The starting design was a 75-residue minibinder set against a bacterial NIL domain-containing protein, which it met with its first strand and first helix.

Starting design: MREYTNYFRVDSDDPKEILETAKFIISLLSPNASELIEKLDEYFEENPEKAESDGVSVRYDKDSGIVRLILYVDD

Target: MKTRLFLTFDKPSLDSPILSTLTSQFGLVFNIYGATVNEEVQFVALEIEGDEGAIRAAISYLQQRGVQVELRDS

A model of the two together, with the target as the first chain:
């Protein structure tokens, strides 16, 4: 299953490699296809592929870490 | 050692914003991002279209707006 996500980070000081965790902990393949980072916004356009249950768990993980997640598959 | 290679679009032509975007992406991928980011600042100031050091390579293509990021991470 492939899912496109728009991620918005409200905190500029993350010391954790959040996205590498998607592979190591959830077994998901990901691709960053767009990003905008400036004084007002930290935004990443991400595509992930893997098990639907793992994708759902990863979204919950991102939200628990303070990341705003928006699904972009129509 | 693992290699991350990503091609992503940055909606900006400001070299400082492009660099800040690349640095943020590195911090999301690497546990030792601060060391890699510091090296990147030195190279990018001299060559804003291309920066390369041990463990990180950033190239920006102004015609396409795409950044190529290559990152080597120790296991």
């Amino acid at each position: 299953m492939k899912t496109r996500l728009f991620l918005t980070f409200d905190k500029p000081s993350l010391d954790s490699p959040i996205l590498s965790t998607l592979t190591s902990q959830f077994g998901l393949v990901f691709n960053i296809y767009g990003a905008t980072v400036n004084e007002e916004v930290q935004f990443v356009a991400l595509e992930i592929e893997g098990d639907e249950g793992a994708i759902r768990a990863a979204i919950s993980y991102l939200q628990q870490r303070g990341v705003q997640v928006e699904l972009r598959d129509s | 050692m693992r290699e991350y290679t990503n091609y992503f679009r940055v909606d900006s032509d400001d070299p400082k914003e492009i660099l800040e975007t690349a640095k943020f992406i590195i911090s999301l991928l690497s546990p030792n991002a601060s060391e890699l980011i510091e090296k990147l600042d030195e190279y990018f100031e001299e060559n804003p279209e291309k920066a390369e050091s041990d463990g990180v390579s950033v190239r920006y293509d102004k015609d396409s707006g795409i950044v190529r990021l290559i990152l080597y991470v120790d296991d």

All structures and binding outcomes here were computed by a predictive model, and none was measured. Residues belong to the binder unless marked as the target's.

On the strand, R9 paired backbone to backbone with target Y33 and A35, and F8 lay across target I32 through A35. Along the helix, T21 hydrogen-bonded to the backbone of target V37, while F24, I25, L28 and L29 covered a largely hydrophobic surface.

Step 1 changed Y to R at position 7 and D to S at position 11. Strand residue Y7 had grazed target I32 and Y33, and loop residue D11 target A35 and T36. With these included, the binder was predicted to track the running best closely, so the start was retained. S11 hydrogen-bonded to target T36, without evident benefit.

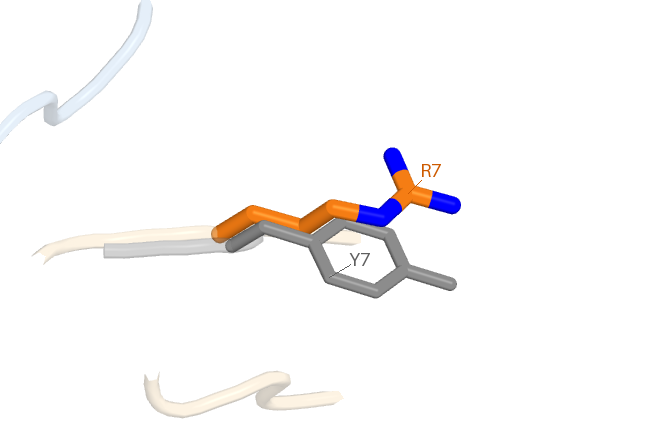
Y to R at position 7, with the old side chain gray and the new orange; target residues, blue in close-ups, are too distant to appear. Here and below, any dashes link polar atoms that lie close in one sampled model; a bond that most other predictions lack is treated as absent in the text.

Step 2 changed F to I at position 24 and L to I at position 28. F24 had rested on target F9, V37, Q42 and V44, and L28 on target F9 and L19. The pair made predicted binding far weaker and was dropped. No reliable pose emerged; perhaps isoleucine, branched near the backbone, fitted this helix face poorly.

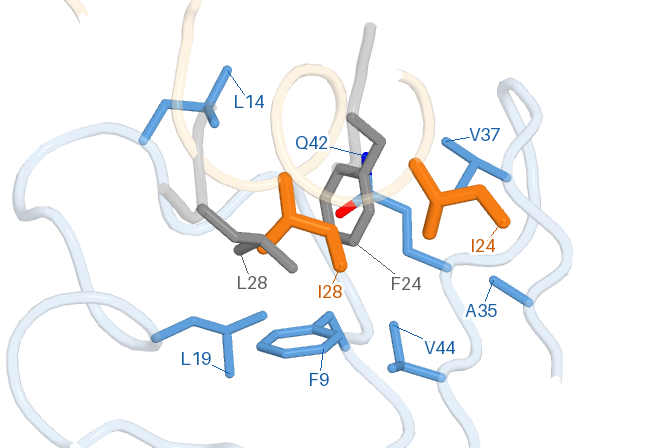
F to I at position 24 and L to I at position 28, near target F9, L19 and V37.

Step 3 changed F to H at position 8, V to T at position 10 and F to W at position 24. Both phenylalanines had been packed into the interface, while V10 skimmed target A35. For this set, predicted binding was far lower, and it was discarded. The binder could not be placed with confidence, leaving added polarity and tryptophan's bulk both suspect.

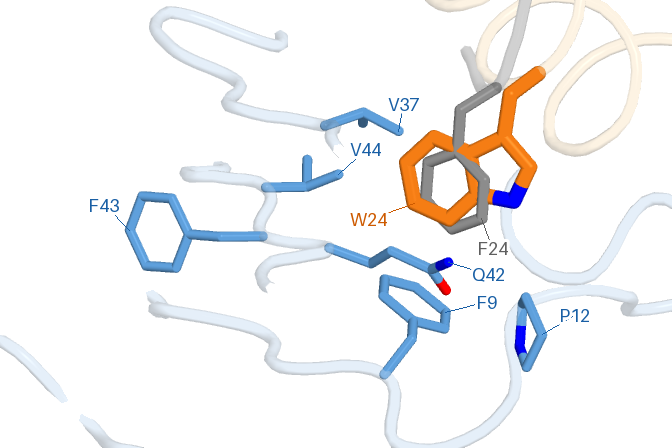
F to W at position 24, near target F9, V37 and Q42.

Step 4 changed D to S at position 11, beside target T36, and E to D at position 17, where the helix leaned on target N38. Should these be adopted, the model suggested, the target would be held about equally tightly, so neither was kept. S11 again bonded to target T36, the shorter D17 only brushed target V37 and N38, and N6 lost a hydrogen bond to target I32.

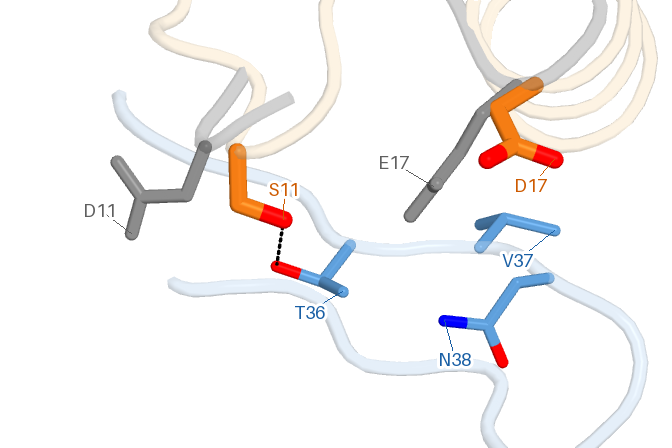
D to S at position 11 and E to D at position 17, with target T36, V37 and N38.

Step 5 changed R to K at position 9, in the paired strand, along with D to A at position 13 and D to E at position 54, in loops off the interface. Once these were introduced, the predicted interaction persisted essentially unaltered, and the running best stood. K9 kept the bonds to target Y33 and A35, as suits a contact made through the backbone.

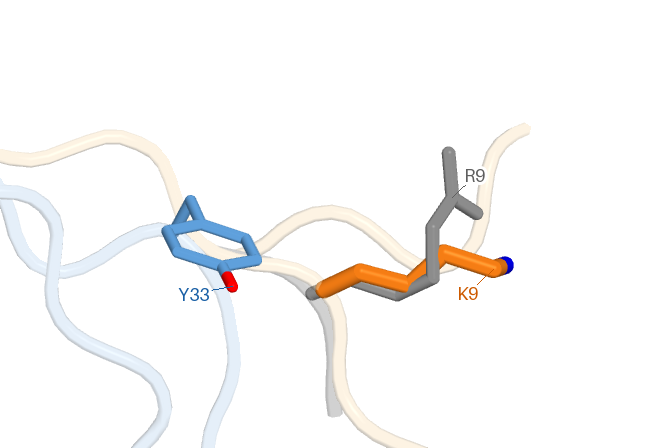
R to K at position 9, beside target Y33.

Step 6 changed E to H at position 17, L to R at position 28 and L to F at position 29. E17 had touched target N38, L28 target F9 and L19, and L29 target F30. As long as these were included, the binder was expected to fall far short of the running best, so they were dropped. No dependable pose formed. Arginine's charge on a hydrophobic patch was a plausible cause, though not isolated.

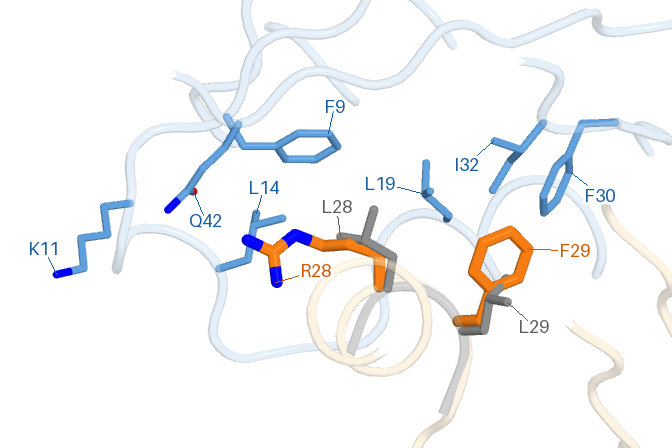
L to R at position 28 and L to F at position 29, near target F9, L19 and F30.

Step 7 changed F to D at position 8, E to A at position 20 and L to M at position 28. F8 had covered the target strand, E20 had grazed target V37, and L28 had met target F9 and L19. The substitutions made modelled binding far weaker and were set aside. The pose was uncertain, but a carboxylate would probably replace an aromatic packing surface poorly.

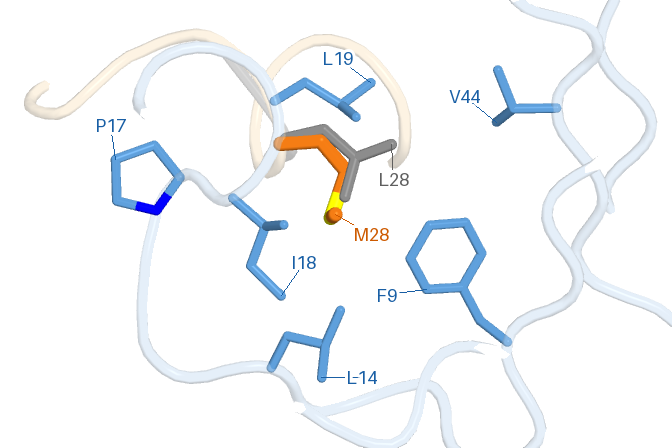
L to M at position 28, near target F9, I18 and L19.

Step 8 changed Y to R at position 4, D to S at position 11 and E to M at position 20. The old residues had made only glancing contact, around target S20, T36 and V37 respectively. For this combination, predicted binding was higher, and it became the running best. R4 lay against target F30 and bonded to its backbone, S11 bonded to target T36, and M20 settled on target N38 and E39. Since S11 had brought no gain in earlier combinations, R4 or methionine's flexible, uncharged side chain seemed the likelier contributor.

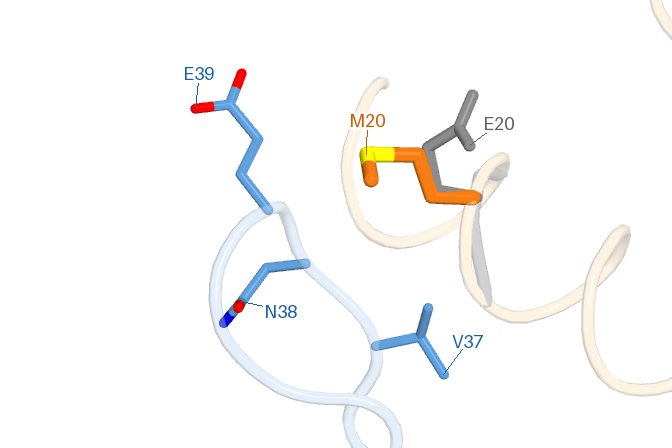
E to M at position 20, with target V37, N38 and E39.

Step 9 changed E to K at position 3, R to Y at position 4, N to L at position 6 and R to K at position 9. E3 had lacked a steady partner, R4 had held target F30, N6 had skimmed target N31 and I32, and R9 had paired with the target strand. With these adopted, the target was predicted to be held more tightly, and all were carried forward. Y4 gave up the bond to target F30, which was apparently dispensable; L6 only brushed target I32, and K9 kept the pairing. L28 gained a backbone bond to target I18, but the contacts offered no clear explanation.

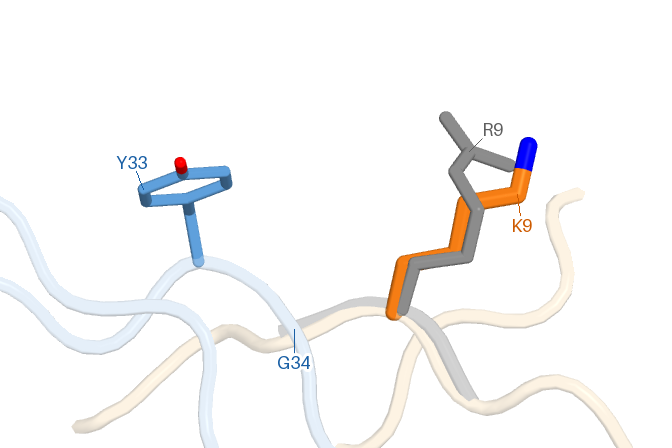
R to K at position 9, with target Y33 and G34.

Step 10 changed E to D at position 17, A to P at position 33 in the second helix, and S to T at position 64 in a loop. Only E17 had a steady contact, with target N38. Once these were introduced, the predicted interaction strengthened, giving a new running best. D17 made only light contact, while M20 now reached target V37 and Y4 packed against target F30. Neighbouring packing may have improved, though D17 had brought no gain in step 4.

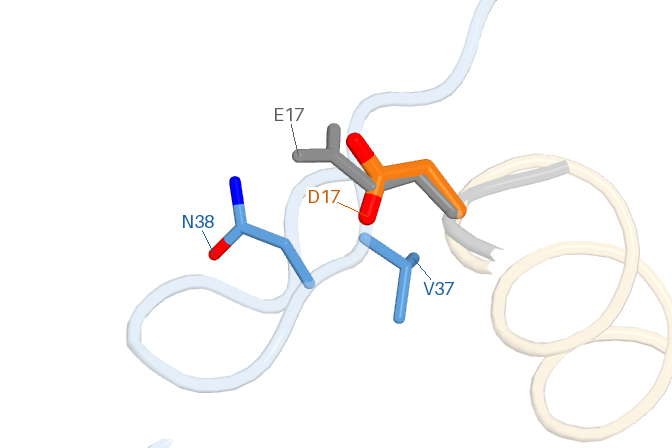
E to D at position 17, beside target V37 and N38.

Step 11 changed D to E at position 41 and Y to A at position 43, second-helix sites with no lasting target contact. With both included, the binder was predicted to outbind the running best, and it took that place. Neither new residue engaged the target, so any benefit was presumably indirect, perhaps through the binder's own fold, as glutamate and alanine both favor helices.

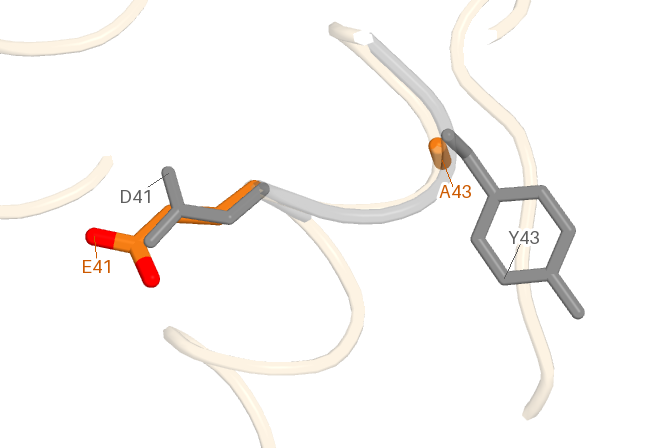
D to E at position 41 and Y to A at position 43, with no target residue nearby.

Step 12 changed R to E at position 2, L to F at position 6, Y to F at position 7 and L to V at position 28. The strand residues had lightly touched target T23, I32 and Y33, while L28 had packed against target F9 and L19 and made backbone bonds to target I18, L19 and S20. The set made predicted binding weaker and was not kept. F6 spread over target F30 through I32, but V28 shifted toward target L14 and I18, losing target F9 and S20. Valine's shorter reach may have outweighed the new strand packing.

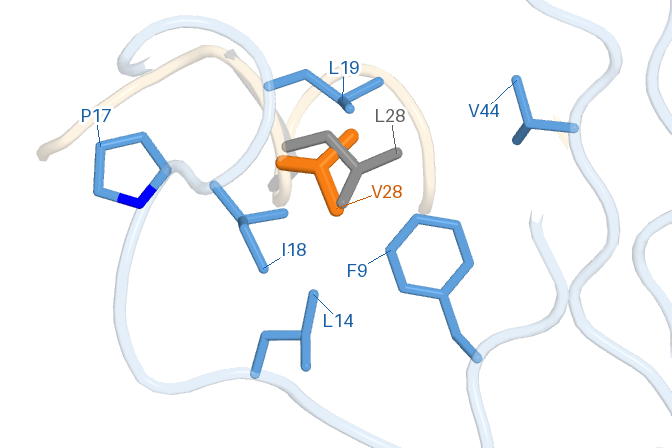
L to V at position 28, near target F9, L14, I18 and L19.

Step 13 changed F to H at position 8, V to T at position 10 and F to L at position 24. F8 had spanned target I32 through A35, V10 had grazed target A35, and F24 had covered target F9, P12, V37 and Q42. For these substitutions, computed binding was far lower, and they were discarded. H8 retained only target G34 and A35, L24 only target F9 and V37, and K9 lost its strand pairing. The smaller side chains probably left the interface underfilled.

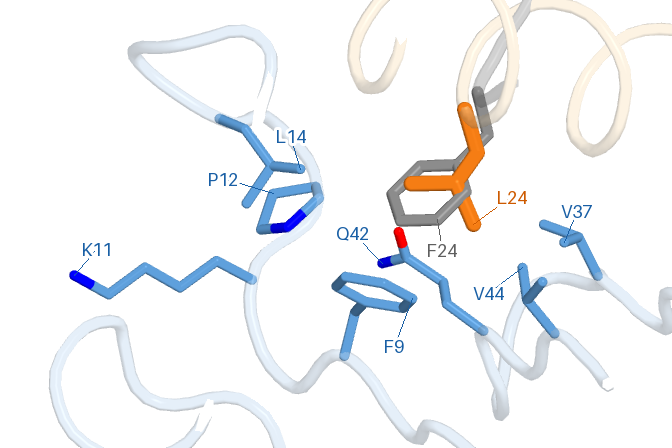
F to L at position 24, near target F9, P12, V37 and Q42.

Step 14 changed Y to T at position 4, D to S at position 17 and L to V at position 28. Y4 had brushed target S20 and F30, D17 target V37 and N38, and L28 had sat against target F9 and L19. Should these be adopted, the model indicated, the target would be held far more weakly, so the running best stayed. T4 fell out of contact and V28 again missed target F9, consistent with a need for leucine's length.

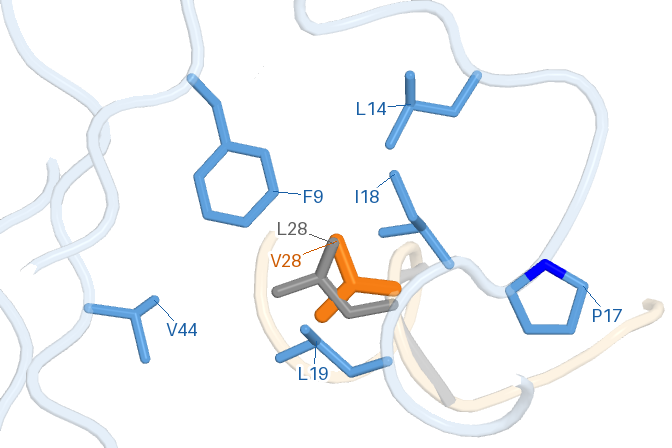
L to V at position 28, with target F9, I18 and L19.

Step 15 changed F to H at position 8, K to L at position 16, D to T at position 17 and L to I at position 28. F8 and L28 had supplied packing, D17 a glancing contact, and K16 a salt bridge from the helix to target E39. Once these were introduced, the predicted interaction weakened greatly, and they were dropped. The bridge vanished, H8 covered less of the target strand, and K9 lost its bond to target Y33. I28 still reached target F9 and L19, so the losses elsewhere may have mattered more.

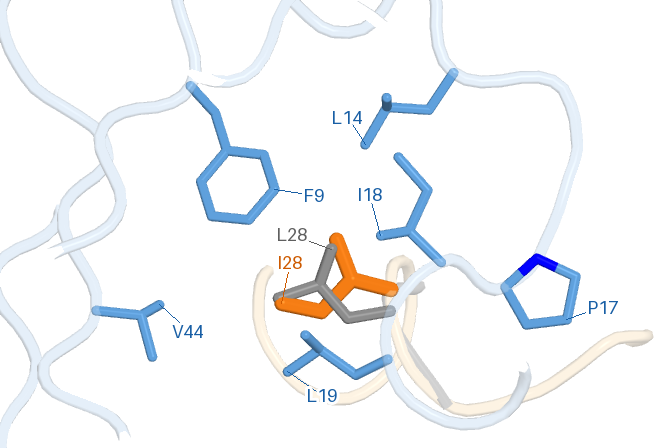
L to I at position 28, near target F9, I18 and L19.

Step 16 changed R to D at position 2, F to W at position 8 and L to A at position 28. R2 had skimmed target T23, F8 had lain on the target strand, and L28 on target F9 and L19. As long as these were included, the binder was predicted to underperform the running best by a wide margin, and none was kept. A28 held its backbone bonds but lost target F9. W8 preserved the ring's contacts, yet K9 came unpaired, suggesting that a larger ring might push the strands apart.

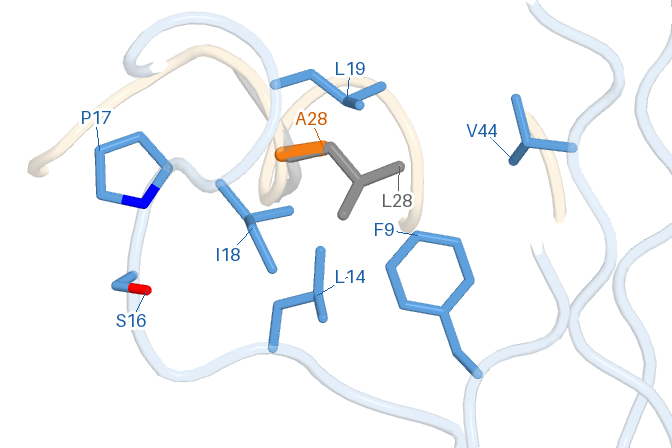
L to A at position 28, near target F9 and L19.

Step 17 changed K to E at position 3, S to D at position 11 and A to Y at position 43, all returns to starting residues. Only S11 had a steady partner, target T36. The reversions made predicted binding far weaker and were rejected. D11 still bonded to target T36 and the others remained out of contact, so the contacts did not explain the drop.

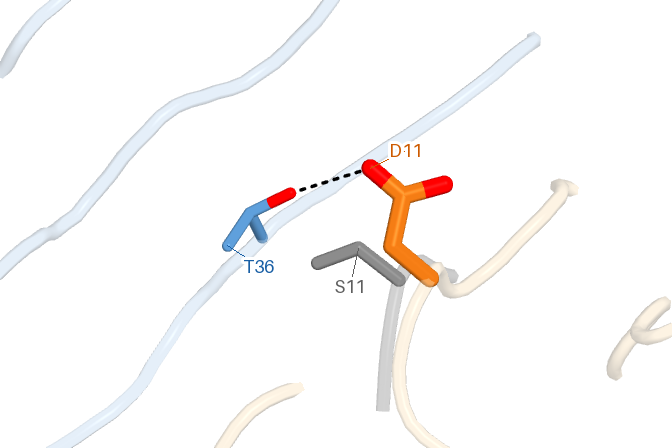
S to D at position 11, beside target T36.

Step 18 changed T to N at position 5 in the first strand and E to K at position 42 in the second helix, neither of which had engaged the target. For this pair, predicted binding was steady, and the running best was retained. The new residues also made no lasting contact, which probably explained the tolerance.

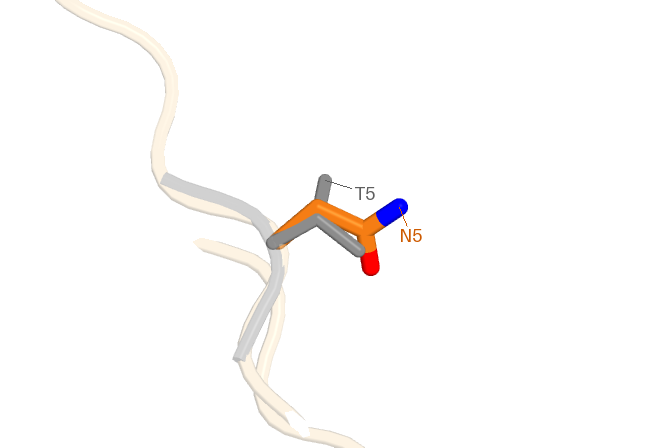
T to N at position 5, with no target residue close enough to draw.

The best design overall came from step 11 and was predicted to bind far better than the start, with a confidently modelled interface. It carried K3, L6, K9, S11, D17, M20, P33, E41, A43 and T64.

Final design: MRKYTLYFKVSSDDPKDILMTAKFIISLLSPNPSELIEKLEEAFEENPEKAESDGVSVRYDKDTGIVRLILYVDD

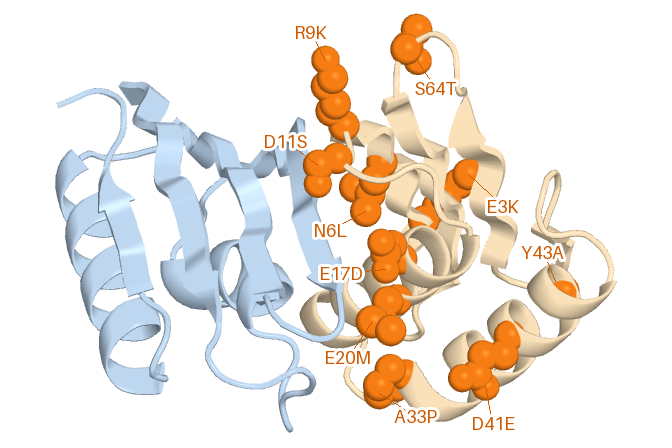
The final complex, with the target pale blue, the binder pale orange and side chains differing from the start as orange spheres.

Against this target, the predictions favored a strand paired through the backbone of position 9 with target Y33 and A35, where either arginine or lysine served, and a phenylalanine at position 8 lying across target I32 through A35. On the helix they favored phenylalanine at 24 and leucine at 28, both reaching target F9, supported by hydrophobic I25 and L29 and by T21 bonding to target V37. At the rim, the best design set M20 on target V37 through E39, a positive K16 opposite target E39, and a small polar S11 beside target T36, though none was tested alone. Positions away from the interface also appeared to matter. Every combination that altered F8, F24 or L28 was predicted to bind worse, so the predictions argued against making those residues smaller, bulkier, polar, charged or branched near the backbone.